# Fitting an antibody Fv to a phosphotransferase IIB subunit

The binder covers a largely helical surface of a Clostridium phosphotransferase system lactose/cellobiose-specific IIB subunit, where a hydrophobic patch adjoins several basic side chains.

Target: MKIVLVCLNGMSTGDLVNKMNKISIEKNLDLDITGVGYTDIVKEIDGASVILLGPQVKHYIRKVREMAEPKEIPVQIIDHITYGMRNADKVIDLALNIAKK

Starting design: VH: QVQLQESGAELMKPGASVKLSCKTSGYDISTAAMEWLKQRPGHGLEWVGEILALFGLIKYNEKFKGRATFTADTSSNMAYMQLSSLTTEDSAIYYCARETDEGFDDFAYWGQGTSVTVSS VL: DIVMTQSPSSLSVSAGEKVTLSCKSSQSLYHEDEESEVLAWYQQKPGQAPKLLIYGASTQASGVPDRFTGSGSGTDFTLTISSVQAEDLAVYYCQNAYEYPTTFGAGTKLELK

In silico complex, binder last:
Amino acid sequence: MKIVLVCLNGMSTGDLVNKMNKISIEKNLDLDITGVGYTDIVKEIDGASVILLGPQVKHYIRKVREMAEPKEIPVQIIDHITYGMRNADKVIDLALNIAKK
Amino acid sequence: QVQLQESGAELMKPGASVKLSCKTSGYDISTAAMEWLKQRPGHGLEWVGEILALFGLIKYNEKFKGRATFTADTSSNMAYMQLSSLTTEDSAIYYCARETDEGFDDFAYWGQGTSVTVSS
Amino acid sequence: DIVMTQSPSSLSVSAGEKVTLSCKSSQSLYHEDEESEVLAWYQQKPGQAPKLLIYGASTQASGVPDRFTGSGSGTDFTLTISSVQAEDLAVYYCQNAYEYPTTFGAGTKLELK
């Protein structure tokens, strides 16, 4: 299952992505977690099961959904508290709840 | 710094087509939506539509569908709007504008406007 | 399409006065994903392009003087100028930034006595 995390420039997702990868291994979830900047989404969209937007890029949700809708990829915003705390467990739960089945 | 520079005033006949240009600097034109707007005295601002090359998205206001065409040349940072089948109701100032990096579909950067006059 | 209704159509005031401009939308502009009303205000001075003043109903755009304040919710919105100055002579527009097509009010013209 491929999860694409989007932030303003890609660098701010690194800590969260590392924590999610660690949980994926520990819990044997077989997740492919990739962090990207907004302008690089199209490079990672192939094979994605879900796109999650950080709060800094939430205002792009309409355009991202328009791009992702023909591919049937759900798009959701990570709430400010979950993202700020780097709460990787909650982000994984969000992704699994909305992922393309 | 983001700048938008529009083409010069146009004097047109009814039934003709006009192609307006918007030259950008200070950013990659493909990464932010370019908006086109019409302003007539007494009618305020009308949104003509937008182009976002990053996602291959083009949207037209239904009032202009079939007459307006947007293109962008990302190698030269040029956006274009062509408007066909002109009438006197098309006499207006036309703006190019760039979407914000912060808000939701609001327009943070504007060109100076291009005056189009359609008269017989 | 969302209809944006502005009032008054024009307004004449003295420098230093407080001014309140009204904008009403034909439907709610509240966007659940943004958790805010997606409405913008623009200032257009004579011979110039519009300038973004307020977005998200109440957030000042960069470089906008503190005297400009946006407020409101749902369908009823207000732009307040706390102490009008000579350079505030302009037409003010509100914008539905909620859905396509984005639409504008007819504007309020501010004149100084």

All structures and binding effects here, however plausible, are computed rather than measured. Numbering is sequential along each chain; binder residues carry VH or VL, and unprefixed residues are the target's. Each round modifies the best design so far and is compared with it.

## Round 1: VH phenylalanine 55 to leucine, VH glutamate 99 to tyrosine

Q: Are these edits expected to strengthen binding?

A: No, they probably weaken it greatly. In CDR-H2, VH Phe55 packs against Tyr38, Ile41, Val42, Lys63, Val64 and Met67; the smaller leucine reaches only the last three. In CDR-H3, VH Tyr99 gives up a salt bridge to Lys63.

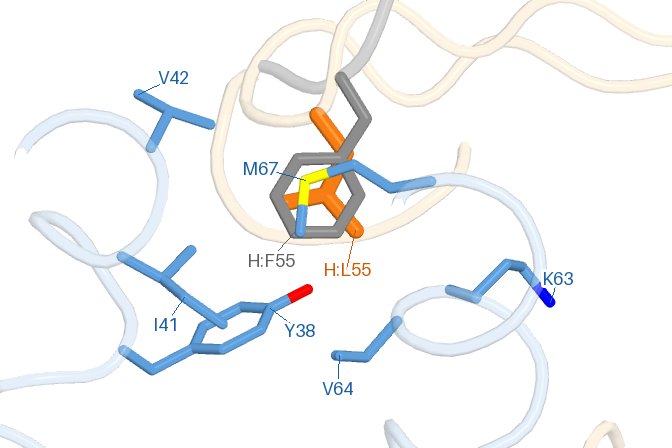
VH phenylalanine 55 to leucine near Tyr38, Val42 and Met67, with the old side chain gray, the new orange and target residues blue. These views use one predicted model apiece and draw its polar contacts as dashes; the text goes by what most predictions agree on, which may be fewer bonds.

## Round 2: VL tyrosine 98 to asparagine, VL glutamate 99 to aspartate

Q: Would this variant be a stronger or weaker candidate?

A: Neither; it seems equivalent and is not kept. In CDR-L3, VL residue 98 hydrogen-bonds to Arg62 through backbone, which survives the swap. VL residue 99 only grazes Arg62 either way.

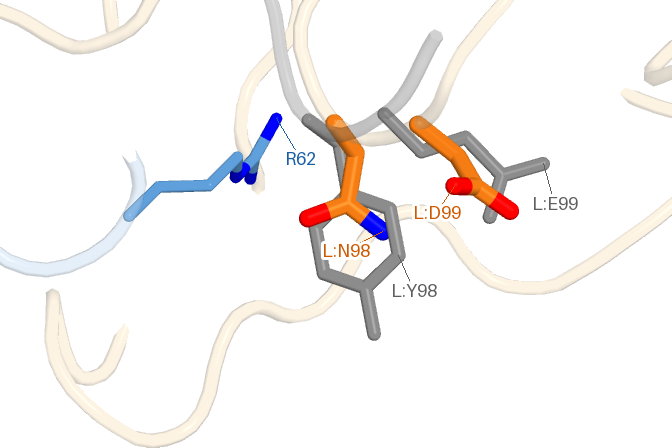
VL tyrosine 98 to asparagine and glutamate 99 to aspartate beside Arg62.

## Round 3: VH leucine 52 to phenylalanine, VH glycine 103 to proline

Q: What's the verdict?

A: Unfavourable, with weaker predicted binding. VH residue 52 in CDR-H2 still rests against Lys63. VH Pro103 gains packing with His59, but VH Phe104 loses it, and the VL Tyr98 bond to Arg62 disappears. Proline's rigidity may distort CDR-H3.

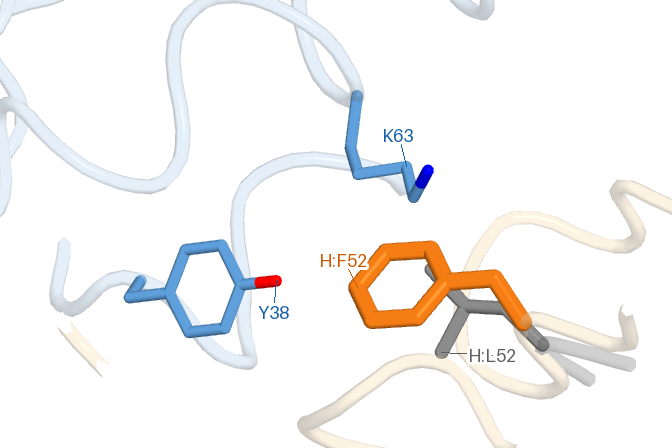
VH leucine 52 to phenylalanine near Tyr38 and Lys63.

## Round 4: VH leucine 54 to tyrosine, VH threonine 100 to arginine, VH aspartate 105 to glutamate

Q: Is predicted binding lower or higher?

A: Much lower. Originally, VH Leu54 covers Tyr38 and Thr39, VH Asp105 pairs with Arg62 and Lys63, and VH Thr100 makes no stable contact. The variant cannot be placed reliably, so the cause remains unclear.

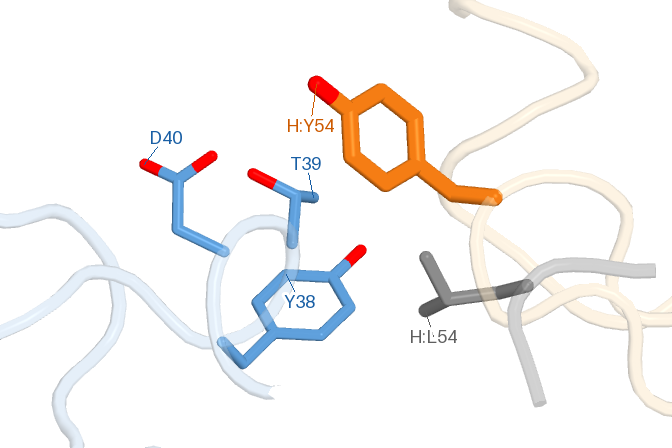
VH leucine 54 to tyrosine near Tyr38, Thr39 and Asp40.

## Round 5: VH glutamate 102 to aspartate, VH phenylalanine 104 to arginine, VL serine 36 to glutamate

Q: Do these edits raise predicted binding?

A: They do, and all three are carried forward. In CDR-H3, VH Arg104 gives up phenylalanine's packing with Arg62 but adds a hydrogen bond to His59; VH Asp102 stays peripheral. In CDR-L1, VL Glu36 newly touches His59 and VL Glu34 hydrogen-bonds to it. Surrounding this histidine with polar partners plausibly helps.

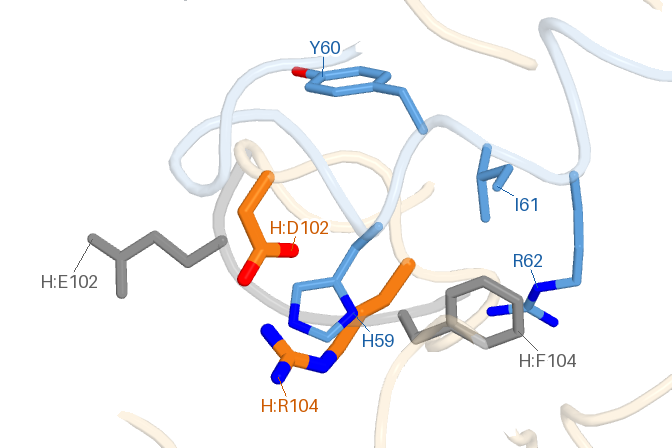
VH phenylalanine 104 to arginine and glutamate 102 to aspartate near His59 and Arg62.

## Round 6: VH leucine 52 to tyrosine, VH phenylalanine 55 to arginine

Q: What does this pair do to binding?

A: It is predicted to weaken binding sharply. No dependable pose emerges. Arginine would bring charge into the hydrophobic patch that VH Phe55 fills, and tyrosine would add bulk beside Lys63; either could hurt.

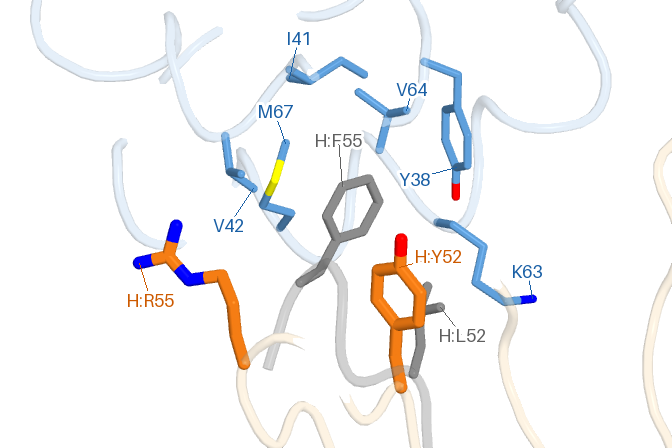
VH phenylalanine 55 to arginine and leucine 52 to tyrosine, laid onto the earlier pose near Tyr38, Lys63 and Met67.

## Round 7: VH leucine 52 to tyrosine, VL valine 38 to asparagine

Q: Are these edits predicted to strengthen binding?

A: No, they are expected to weaken it greatly. VH Tyr52 adds Tyr60 to its Lys63 contact, and VL Asn38 in CDR-L1 gains a hydrogen bond to Arg62. However, VH Phe55 leaves Tyr38 and Val42, and VH Glu50 loses its Lys63 salt bridge. The larger ring may displace its neighbours.

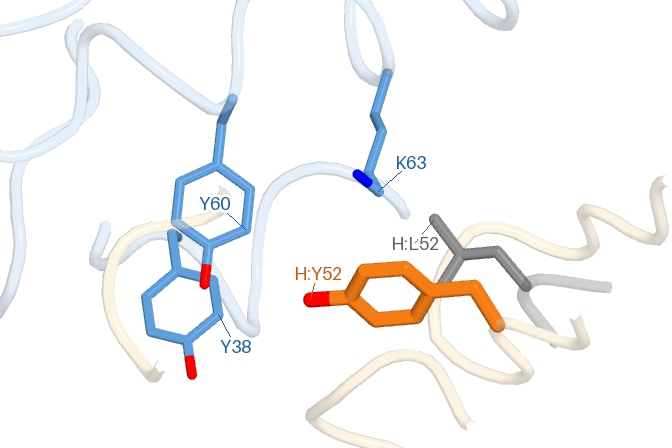
VH leucine 52 to tyrosine near Tyr38, Tyr60 and Lys63.

## Round 8: VH leucine 54 to aspartate, VH aspartate 105 to isoleucine, VL histidine 31 to phenylalanine

Q: Would this be a stronger or weaker candidate?

A: Much weaker, it seems. VH Asp54 abandons the packing with Tyr38 and Thr39, while uncharged VH Ile105 cannot form the salt bridges to Arg62 and Lys63. In CDR-L1, VL Phe31 sits closer against Ile61 and Arg62, apparently without compensating.

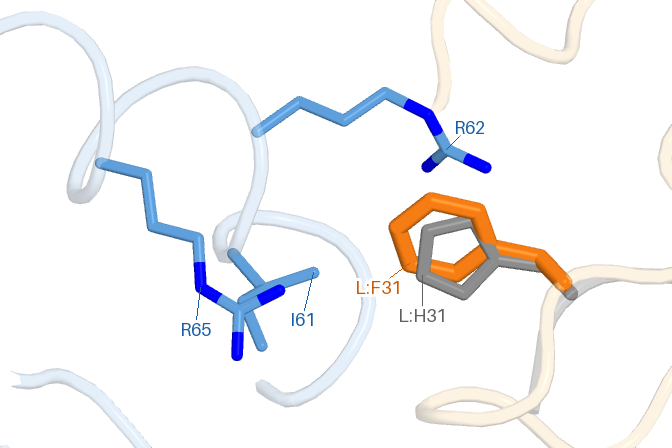
VL histidine 31 to phenylalanine beside Ile61, Arg62 and Arg65.

## Round 9: VH alanine 33 to valine, VL aspartate 33 to glutamate

Q: What's the verdict here?

A: Unfavourable: modelled binding falls. VH residue 33 in CDR-H1 only brushes Lys63 either way. In CDR-L1, VL Glu33 keeps the Arg65 salt bridge but loses Ile61, so the shorter acid may fit better.

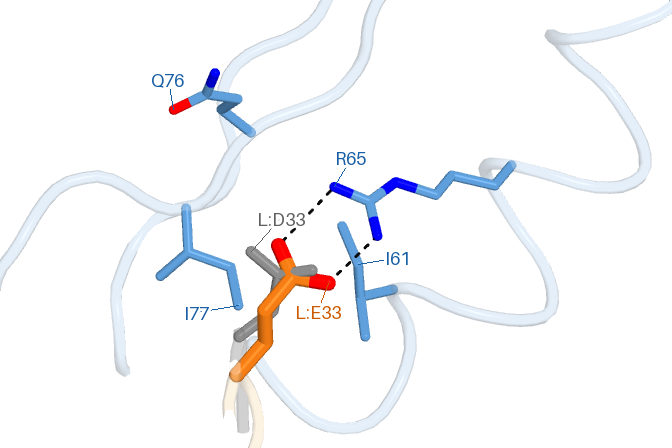
VL aspartate 33 to glutamate near Ile61, Arg65 and Ile77.

## Round 10: VH glutamate 50 to phenylalanine, VL glutamate 34 to glycine

Q: Is computed binding lower or higher?

A: Neither; essentially the same, so the edits are dropped. In CDR-H2, VH Phe50 trades a Lys63 salt bridge for packing. VL Gly34 loses contacts with His59, Ile61 and Arg62 but gains a backbone bond to Lys58. Neighbours may compensate: VH Glu35 now pairs with Lys63, and VL Glu36 hydrogen-bonds to His59.

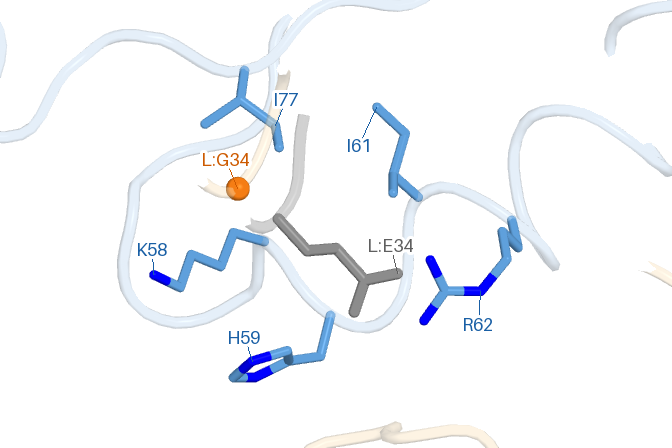
VL glutamate 34 to glycine near Lys58, His59 and Arg62.

## Round 11: VH phenylalanine 55 to tyrosine, VL tyrosine 100 to histidine

Q: Does this pair raise predicted binding?

A: It doesn't; it lowers it. VH Tyr55 hydrogen-bonds to the Tyr38 backbone but stops packing against Tyr38, Lys63 and Val64, suggesting that its hydroxyl shifts the ring. In CDR-L3, VL His100 largely loses tyrosine's contact with Glu66.

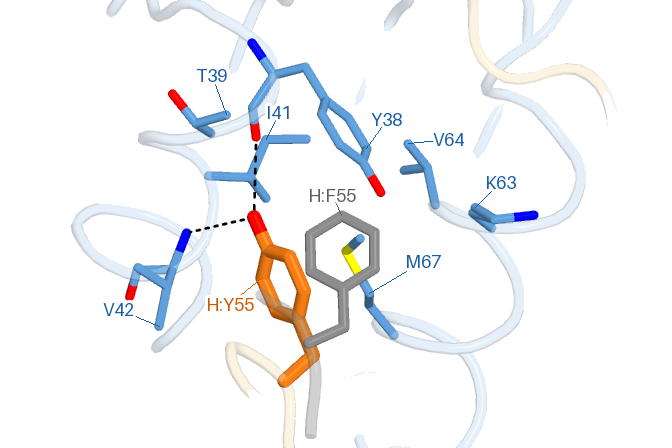
VH phenylalanine 55 to tyrosine among Tyr38, Ile41, Val42 and Met67.

## Round 12: VH alanine 53 to leucine, VH glutamate 99 to glutamine

Q: What do these edits do to binding?

A: They strengthen predicted binding, and both are kept. VH residue 53 in CDR-H2 has no lasting contact before or after. VH Gln99 surrenders the Lys63 salt bridge, while VL Tyr100 gains a hydrogen bond to that lysine. The contacts hardly explain the gain, but they suggest that losing this bridge was not round 1's main problem.

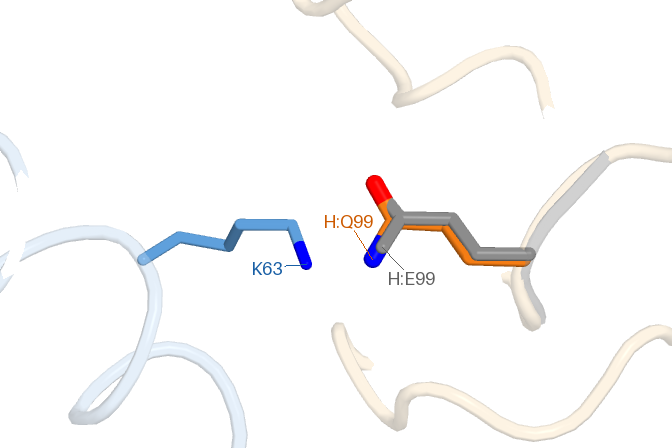
VH glutamate 99 to glutamine beside Lys63.

## Round 13: VH leucine 57 to isoleucine, VH glycine 103 to phenylalanine, VL aspartate 33 to serine

Q: Are these edits expected to strengthen binding?

A: No, they probably weaken it. In CDR-H2, VH Ile57 adds Lys63 to its Glu66 contact, and VH Phe103 newly reaches Leu8, Tyr38, Val57 and Tyr60. Yet VH Phe55 loses Tyr38, and VL Ser33 replaces the Arg65 salt bridge with a hydrogen bond. The added packing may come at the expense of better contacts.

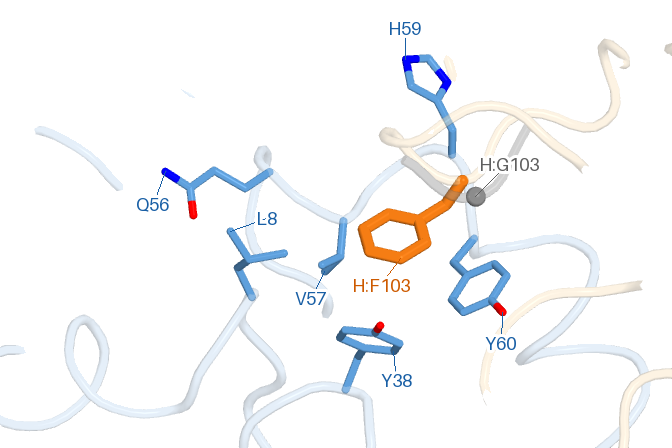
VH glycine 103 to phenylalanine near Leu8, Tyr38, Val57 and Tyr60.

## Round 14: VH phenylalanine 107 to isoleucine, VL tyrosine 100 to threonine

Q: Would this variant be a stronger or weaker candidate?

A: Stronger, it seems, and both edits are retained. VH residue 107 in CDR-H3 stays off the target, and VL Thr100 lets go of Lys63 and Glu66. Lys63 loses its bridge to VH Glu50 but hydrogen-bonds to VH Gln99 and the VH Gly103 backbone. Smaller side chains may let the loops settle around it.

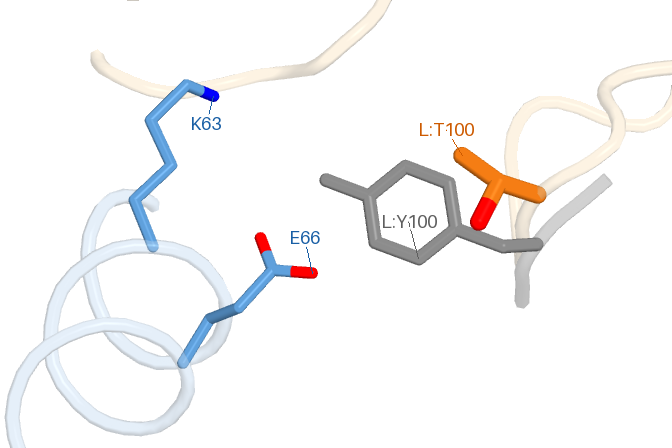
VL tyrosine 100 to threonine near Lys63 and Glu66.

## Round 15: VH leucine 52 to alanine, VL aspartate 33 to serine, VL valine 38 to glycine

Q: What's the verdict on this combination?

A: Unfavourable, with weaker binding expected. VH Ala52 still touches Lys63, but VH Phe55 slips off Tyr38 and Val42. VL Ser33 loses the Arg65 salt bridge and packing with Ile61 and Ile77, while VL Gly38 forfeits a faint Arg62 contact. Both flanks of the interface appear to loosen.

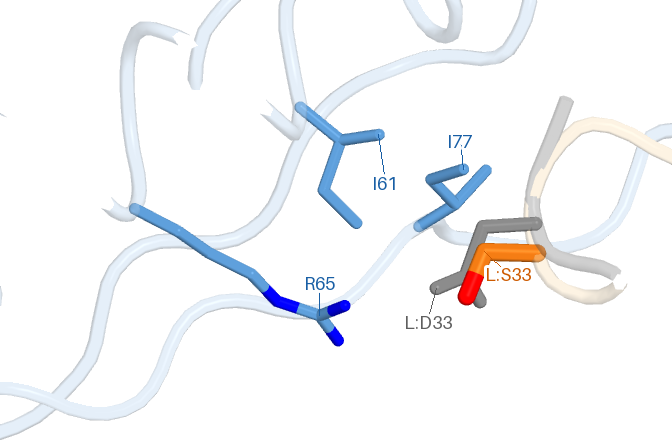
VL aspartate 33 to serine near Ile61, Arg65 and Ile77.

## What this target wants

The best design overall combines the edits of rounds 5, 12 and 14, and is predicted to bind far better than the start.

Final design: VH: QVQLQESGAELMKPGASVKLSCKTSGYDISTAAMEWLKQRPGHGLEWVGEILLLFGLIKYNEKFKGRATFTADTSSNMAYMQLSSLTTEDSAIYYCARQTDDGRDDIAYWGQGTSVTVSS VL: DIVMTQSPSSLSVSAGEKVTLSCKSSQSLYHEDEEEEVLAWYQQKPGQAPKLLIYGASTQASGVPDRFTGSGSGTDFTLTISSVQAEDLAVYYCQNAYETPTTFGAGTKLELK

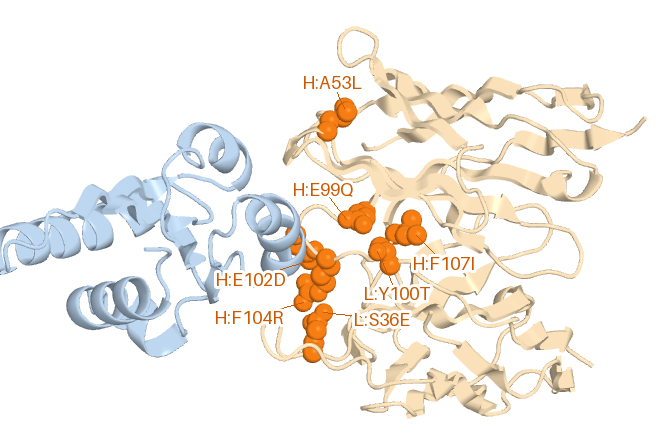
The final complex, with the target pale blue, the binder pale orange and changed side chains as orange spheres.

Because edits come in groups, individual preferences are inferences. The predictions favor hydrophobic CDR-H2 side chains: VH Phe55 across Tyr38, Val42, Val64 and Met67, VH Leu54 over Tyr38 and Thr39, and VH Leu52 against Lys63.

For the basic residues, they favor short acids: VH Asp105 at Arg62 and Lys63, and VL Asp33 at Arg65. The remaining partners of Lys63 can be neutral, such as VH Gln99 and the backbone of VH Gly103. His59 appears to suit polar neighbours, including VH Arg104 and CDR-L1 glutamates.

The predictions argue against shrinking VH Phe55 or making it polar, resizing VH Leu52, and filling VH position 103 with a rigid or bulky residue. New contacts seem a poor bargain when they pull VH Phe55 off its patch.